Tuning a nanobody against a Lishizhenia glyoxalase

The target is a glyoxalase from Lishizhenia, possibly just one domain of it: MTNDEHLLALRTFEADIKANKSEVEEFQHRVLRPVLKHLNEKLLALIAQETHFQLLLKKSLPAKEKELELRNFIKKNKHFKFTSIGLTCALFTTEEFEFYLAHKKDLDKRISQMVEERVVSQF

The starting nanobody, numbered sequentially along its chain, is: EVQLVESGGGLVQAGGSLRLSCAASGSISSSYEMGWYRQAPGKQRVVVASIYRDGDTDYSNSVKGRFTISRDNAKNTVYLQMNSLKPEDTAVYYCWLWDSIDPDYWGQGTQVTVSS

A model of the two together, with the target as the first chain:
Amino acid sequence: MTNDEHLLALRTFEADIKANKSEVEEFQHRVLRPVLKHLNEKLLALIAQETHFQLLLKKSLPAKEKELELRNFIKKNKHFKFTSIGLTCALFTTEEFEFYLAHKKDLDKRISQMVEERVVSQF
Amino acid sequence: EVQLVESGGGLVQAGGSLRLSCAASGSISSSYEMGWYRQAPGKQRVVVASIYRDGDTDYSNSVKGRFTISRDNAKNTVYLQMNSLKPEDTAVYYCWLWDSIDPDYWGQGTQVTVSS
């Protein structure tokens, strides 16, 4: 089994991809979704070990206000952002990584946003 | 569980306008991508437009300049303003939502019929 075949075998989710999506949006659903699902527990553990994040979770705040503070913390946390992008890209096949490099700015933004949603929805 | 309820479909003459609405119920405050697909008789369901939580949009080429998608995150509602309607736009329109975690959610669909 090739390295790319091993990476594809880690993916347990397959999105229902419809015709007429842009190439980047198709990649988001075909590649980013199953990769981030595979990384879910590691991404949560990575942010949860940070002291300032732990302190935010302990605050007695209304749910909506807490969500806003969590989103702001994640957006400002450049180390978590770039670590998350690196973890995600490490699981791309060779062809997927070439596509990623050709669309890097847009895909970095999408990865960061999808990771933010994962953290906010699960804490 | 998320439930999607569409409204605003109907019969309209070519050149006319309709506005579709789709309200999401349940715990969907973190919805990431919402949108509209359509399925004409005998054809596959295809994307019309999508919108992200930050307001970024994507449109199929056949509707660019005529249709506008928007969302109200506080109400978990997505809208499709359809202007300059053509008979080719006749289809069942489906609301669609994805929260970046779970599988996709689909509405039951609303019929749009454009007469010449």

None of these binders has been made or tested, so every structure and binding effect here is a prediction.

The binder's D99, in CDR3, has no steady target contact. Is the D99S variant predicted to bind more tightly than the starting sequence? Yes, more tightly, and it becomes the parent sequence. S99 only grazes the target's E117, but the neighboring binder residue S100 now rests against it. Removing a negative charge near that glutamate may help.

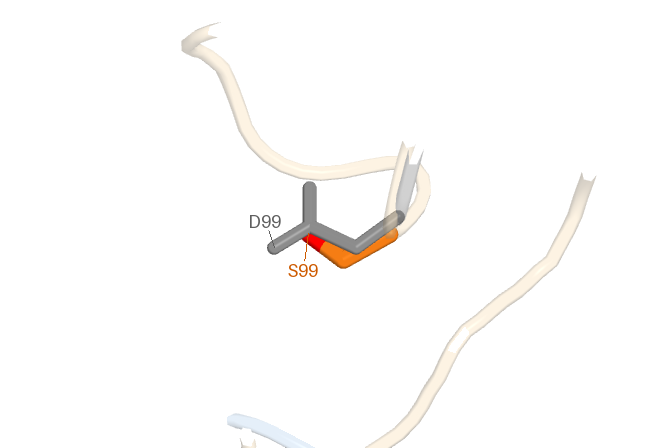
The D99S swap, with the old side chain gray and the new one orange; target residues, blue in these close-ups, are too distant to appear here. Dashes in these pictures mark polar contacts in a single prediction; only those that persist from model to model count as bonds in the text.

In CDR2, D54 forms a salt bridge with the target's K109 and a hydrogen bond to Q113. Does D54Y compromise predicted binding relative to the parent sequence? Yes, it does. The tyrosine lies against Q113 and hydrogen-bonds to the target's E116 and E117, but these apparently cannot replace the lost charge pair.

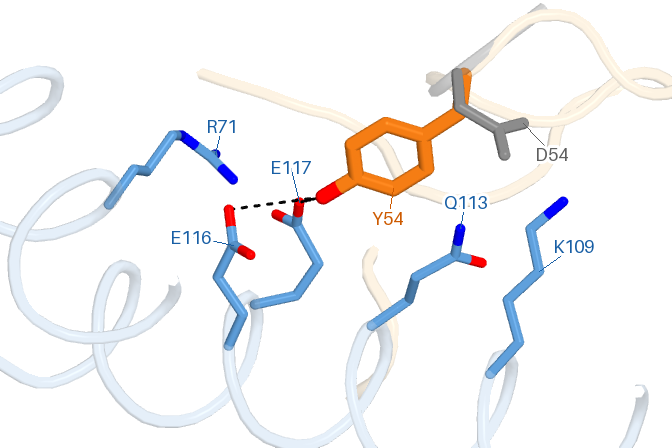
D54Y with the target's K109, Q113, E116 and E117.

The binder's S30 hydrogen-bonds to the target's E117, S50 to E25, and Y52 to E25, Q28 and R110, while D104 pairs with R33. Is the S30G+S50R+Y52F+D104L variant expected to outperform the parent sequence? No, it badly underperforms, with no reliable placement on the target. Losing so many polar interactions together is a plausible cause, though no single swap can be blamed.

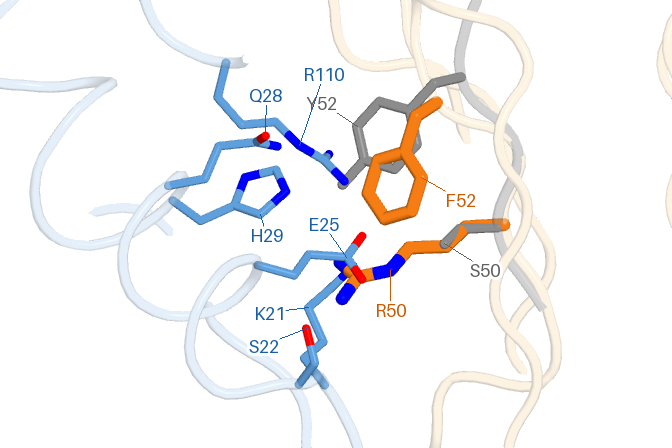
Y52F and S50R laid onto the parent sequence's pose, near the target's E25, Q28 and R110.

The binder's S100 hydrogen-bonds to the backbone of the target's M114 and rests against E117. Does S100K undermine what the parent sequence is predicted to do well? Yes, severely, and the complex can no longer be modelled with confidence. Lysine might seem a natural partner for E117, but this spot probably lacks room for a long side chain.

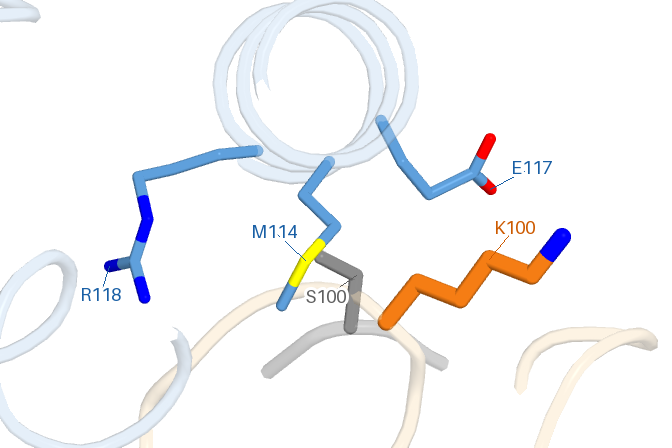
S100K beside the target's M114, E117 and R118.

In CDR1, Y32 lies across the target's Q113, M114 and E117, hydrogen-bonding to Q113. What is the call on Y32R: keep, cut or indifferent? Cut; predicted binding is far worse, and no convincing pose emerges. A flexible, charged arginine is probably a poor substitute for a flat ring against this helix.

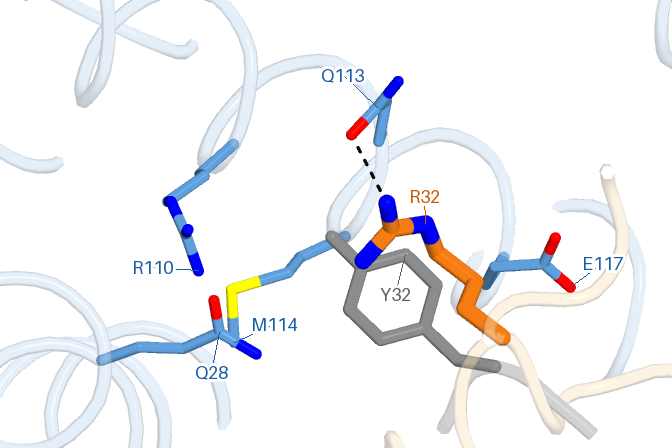
Y32R with the target's R110, Q113, M114 and E117.

The binder's E33 pairs with the target's K21 and hydrogen-bonds to Q28 and H29, but sits near the like-charged E25. S100 touches the target's M114 and E117, and D104 pairs with R33. Is E33S+S100D+D104E predicted to bind more tightly than the parent sequence? No, far less tightly, with no dependable pose. An aspartate beside the target's E117 could be repelled, although the other swaps may also contribute.

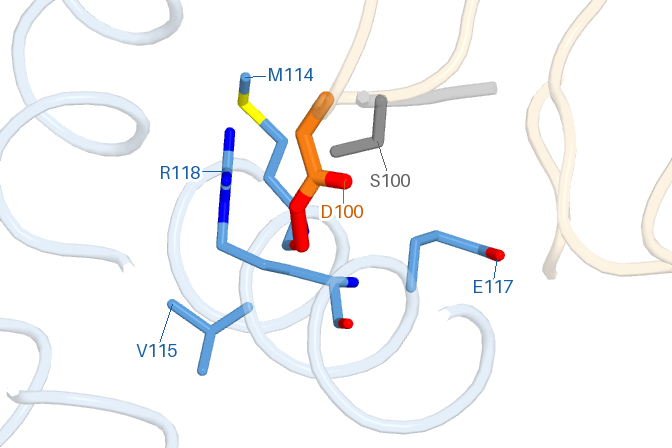
S100D near the target's M114, V115, E117 and R118.

The binder's W98 lies against the target's H29, R33 and M114, while Y32 covers Q113, M114 and E117, and S100 touches the last two. Does Y32E+W98E+S100F compromise predicted binding? Yes, drastically, leaving the binder's position uncertain. Trading both rings for acids probably removes much of the packing around the target's M114, and phenylalanine may crowd position 100.

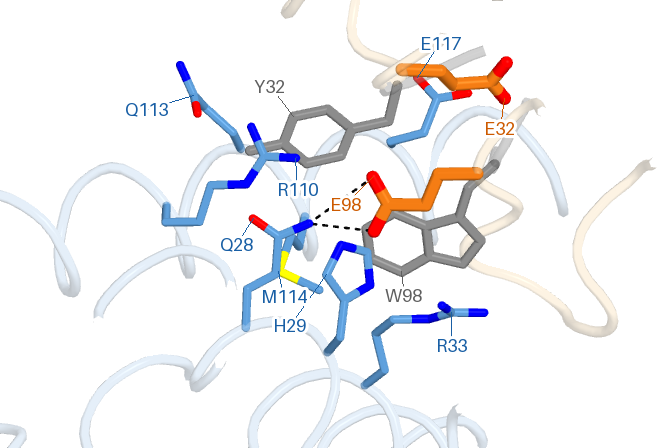
W98E and Y32E with the target's H29, R33, Q113, M114 and E117.

Back to the binder's E33, which reaches the target's K21, Q28 and H29. Is E33S alone expected to outperform the parent sequence? No, it underperforms. Serine makes no steady contact, and the pose shifts. The binder's S30 and S31 find hydrogen bonds to the target's E67 and E117, but Y32 loses Q113 and M114. Position 33 seems to need a longer reach to hold the binder in place.

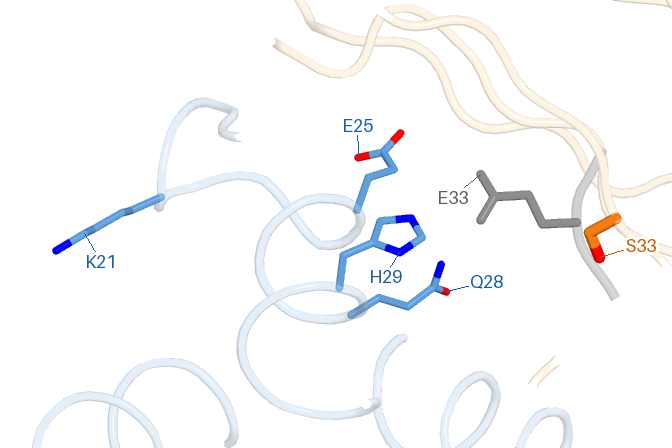
E33S with the target's K21, E25, Q28 and H29.

The binder's S30 hydrogen-bonds to the target's E117, S31 has no steady partner, Y52 engages E25, Q28 and R110, and R53 forms salt bridges with E67 and E117. Does S30D+S31G+Y52L+R53G undermine the parent sequence's predicted binding? Yes, it does. D30 merely brushes E117, L52 retains only packing against R110, and the glycines make no steady contact. The binder's S50 also loses its bond to E25. The thinner polar network likely explains the decline.

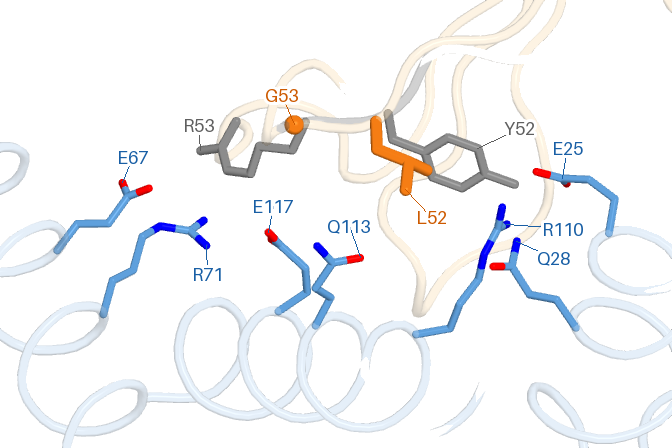
Y52L and R53G with the target's E25, Q28, E67, R110 and E117.

The binder's Y32 and S100 both touch the target's M114 and E117, while E33 bonds to K21, Q28 and H29 close to the acidic E25. Keep, cut or indifferent on Y32F+E33Q+S100G? Keep; predicted binding improves, and this becomes the parent sequence. F32 gives up the hydrogen bond to Q113 but extends its packing to the target's R110. Q33 loses the K21 salt bridge, retains Q28 and H29, and hydrogen-bonds to E25. G100 only skims E117. Turning repulsion from E25 into a hydrogen bond is an appealing explanation, but the credit belongs to the set.

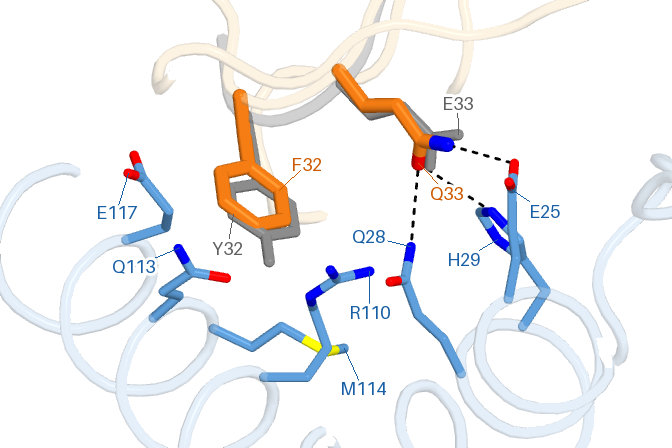
Y32F and E33Q with the target's E25, Q28, H29, R110, Q113 and M114.

In CDR3, I101 leans on the target's R118. Is the I101V variant predicted to bind more tightly than the parent sequence? No, about as tightly, so the swap is not adopted. Valine still reaches R118, suggesting that the extra carbon matters little. Elsewhere, the binder's W98 gains contact with the target's Q28 while F32 loses M114.

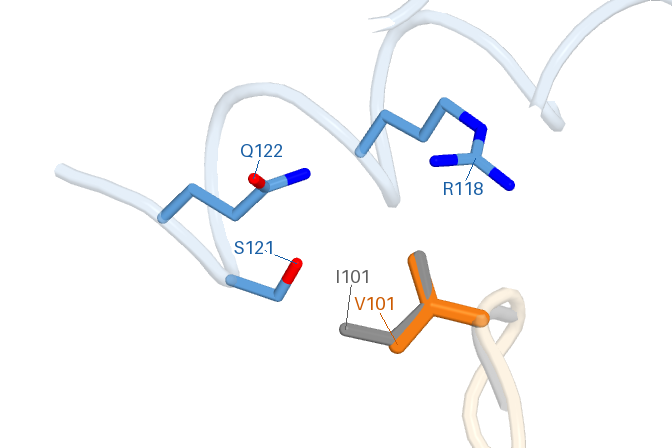
I101V near the target's R118, S121 and Q122.

In CDR2, D58 hydrogen-bonds to the target's S22 and lies against the like-charged E25. Does D58F compromise predicted binding? No, it matches the parent sequence, which stays in place. The ring settles against the target's E23 and E25, and the binder's V47 gains a backbone hydrogen bond with K18. New contacts and reduced repulsion may roughly offset the lost bond to S22.

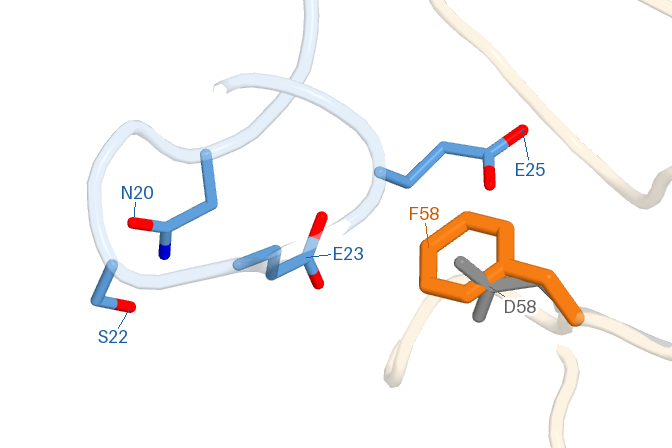
D58F with the target's N20, S22, E23 and E25.

The binder's S50 hydrogen-bonds to the target's E25, R53 pairs with E117, Y59 has no steady contact, and D102 touches F13 and pairs with R33 and K37. Is S50G+R53Q+Y59F+D102E expected to outperform the parent sequence? No, it underperforms. G50, Q53 and F59 make only glancing contacts, while E102 trades K37 for the target's R118. The binder's D56 also loses its salt bridge to K109. Weakened anchoring by CDR2 is a likely cause.

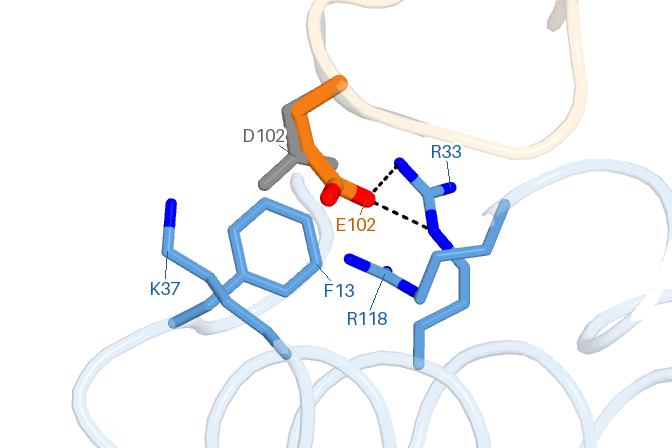
D102E among the target's F13, R33, K37 and R118.

The binder's S30 grazes the target's E67, Y52 both contacts and hydrogen-bonds to Q28 and R110, and D58 sits by S22 and E25. Does S30T+Y52S+D58E undermine predicted binding? Yes, badly. T30 changes little and E58 gains a salt bridge to R110, but S52 only brushes the target's Q113. The binder's Q33 also loses its bond to H29, and D54 its pairing with K109. Removing the tyrosine probably leaves a gap that the new charge pair cannot make up for.

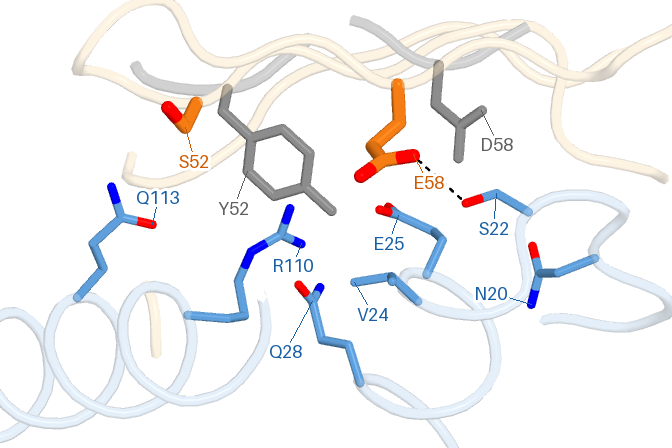
D58E and Y52S with the target's S22, E25, Q28, R110 and Q113.

The binder's S31 has no steady partner, D58 touches the target's S22 and E25, and I101 meets R118. What is the call on S31F+D58F+I101L? Indifferent; predicted binding is flat, and the parent sequence stands. F31 finds no partner either, F58 again lies against E23 and E25, and L101 reaches the target's Q122 as well as R118. These positions appear tolerant, but extra hydrophobic bulk brings no evident gain.

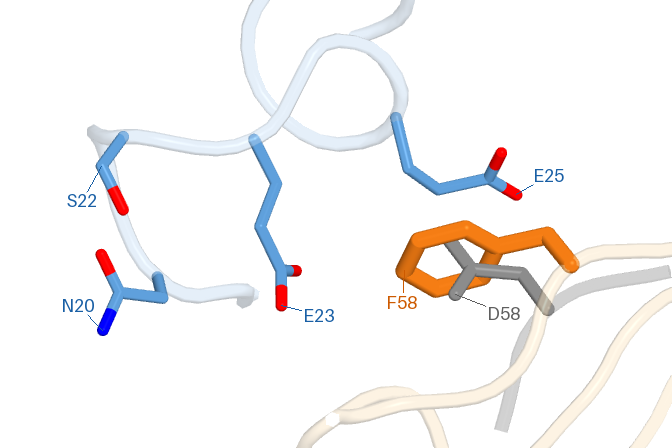
D58F beside the target's N20, S22, E23 and E25.

The binder's Q33 hydrogen-bonds to the target's E25, Q28 and H29, and D58 to S22, while S30 and G100 skim E67 and E117 respectively. Is S30W+Q33E+D58S+G100K predicted to bind more tightly than the parent sequence? No, far less tightly, and no trustworthy pose is found. Lysine at 100 is a suspect, since it was disruptive alone, and E33 would put an acid back beside the target's E25.

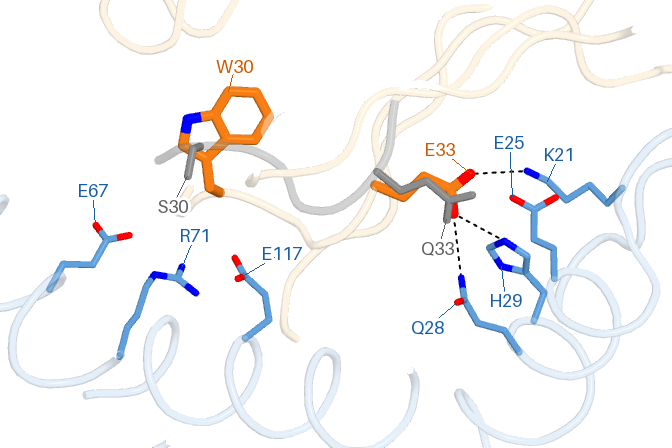
Q33E and S30W with the target's E25, Q28, H29, E67 and E117.

The binder's D58 contacts the target's S22 and E25, S99 grazes E117, I101 leans on R118, and P103 has no steady contact. Does D58F+S99D+I101V+P103N compromise predicted binding? No, it is an improvement and becomes the parent sequence. F58 now lies along the target's N20, K21 and S22, and V101 touches both E117 and R118. D99 and N103 only brush E117 and R33, and the binder's D102 loses F13 and R33. The contacts do not clearly explain the gain. D58F and I101V were each neutral alone, and S99D reverses an earlier improvement, so the effects probably depend on one another.

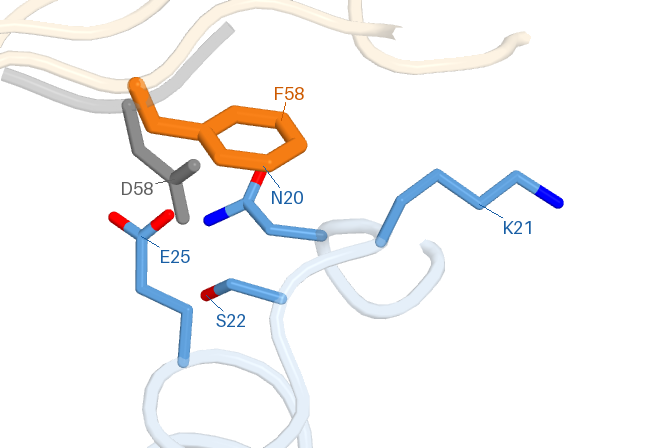
D58F with the target's N20, K21, S22 and E25.

In this parent sequence, S30 hydrogen-bonds to the target's E117. Is the S30L variant expected to outperform it? No, they perform alike, and serine stays. Leucine makes no steady contact, which suggests that the hydrogen bond contributes little.

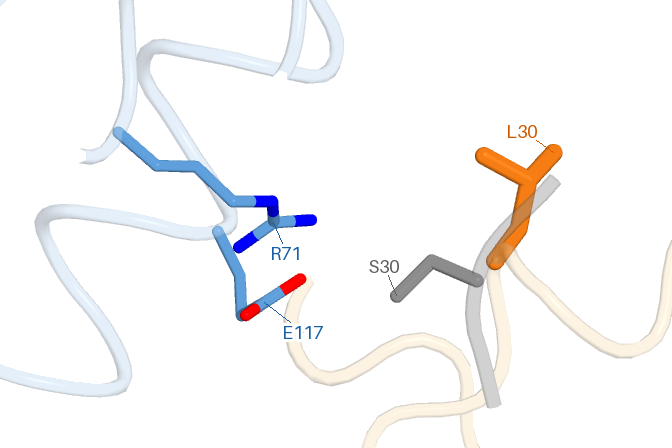
S30L near the target's R71 and E117.

The binder's F32 covers the target's R110, Q113 and E117, Y52 holds Q28 and R110, V101 touches E117 and R118, and D102 meets K37 and R118. Does F32H+Y52T+V101I+D102E undermine predicted binding? Yes, severely. I101 and E102 still reach R118, but H32 loses R110 and T52 only grazes Q113. The binder's Q33 also loses its bond to E25, and D54 its salt bridge to K109. Reduced aromatic cover over the target's Q28 and R110 is a plausible cause.

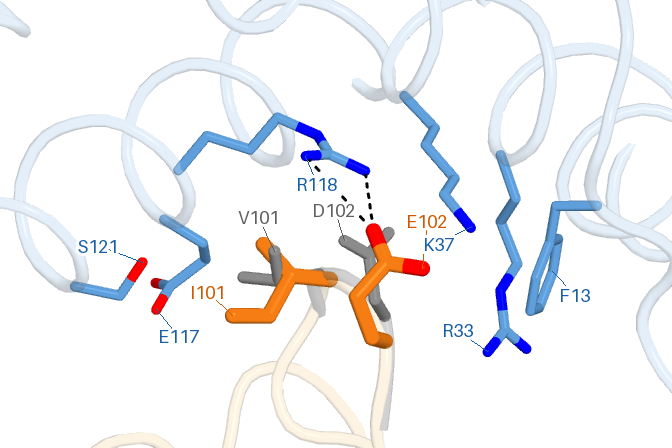
D102E and V101I with the target's R33, K37, E117 and R118.

The best design overall is the parent sequence that came from D58F+S99D+I101V+P103N. It differs from the start by Y32F+E33Q+D58F+S100G+I101V+P103N, has a confidently modelled interface, and is predicted to bind far better. Its sequence is: EVQLVESGGGLVQAGGSLRLSCAASGSISSSFQMGWYRQAPGKQRVVVASIYRDGDTFYSNSVKGRFTISRDNAKNTVYLQMNSLKPEDTAVYYCWLWDGVDNDYWGQGTQVTVSS

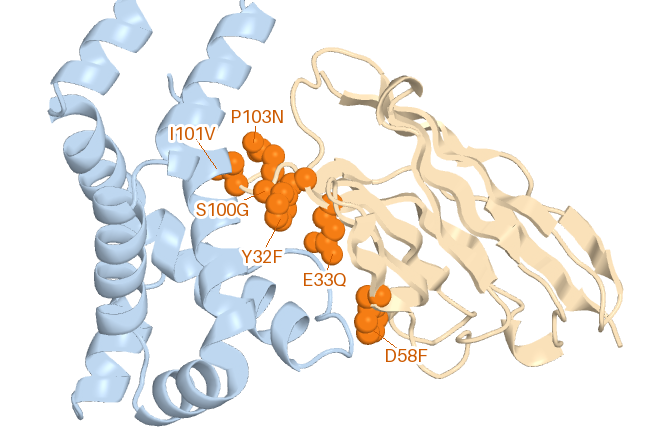
The final complex, with the target pale blue, the binder pale orange and side chains that differ from the start as orange spheres.

For this target, the predictions favor an aromatic core ringed by matched polar groups. Phenylalanine or tyrosine at binder position 32 covers the target's Q113 and E117, Y52 holds Q28 and R110, and W98 lies against H29, R33 and M114. Every variant that replaced Y52 or W98 fared worse, though always alongside other swaps. Position 33 appears to want a long polar side chain, with neutral glutamine suiting the target's E25 and Q28.

Around that core, the best design pairs the binder's D54 and D56 with the target's K109, R53 with E117, D102 with R118, and D104 with R33, while S50 hydrogen-bonds to E25. Only D54 among these was changed alone, and it looks worth keeping. Binder positions 30, 58 and 101 are more forgiving. The predictions favor glycine or serine at 100, and argue against anything larger there, a charge at 32, serine at 33, or giving up the salt bridges to the target's K109.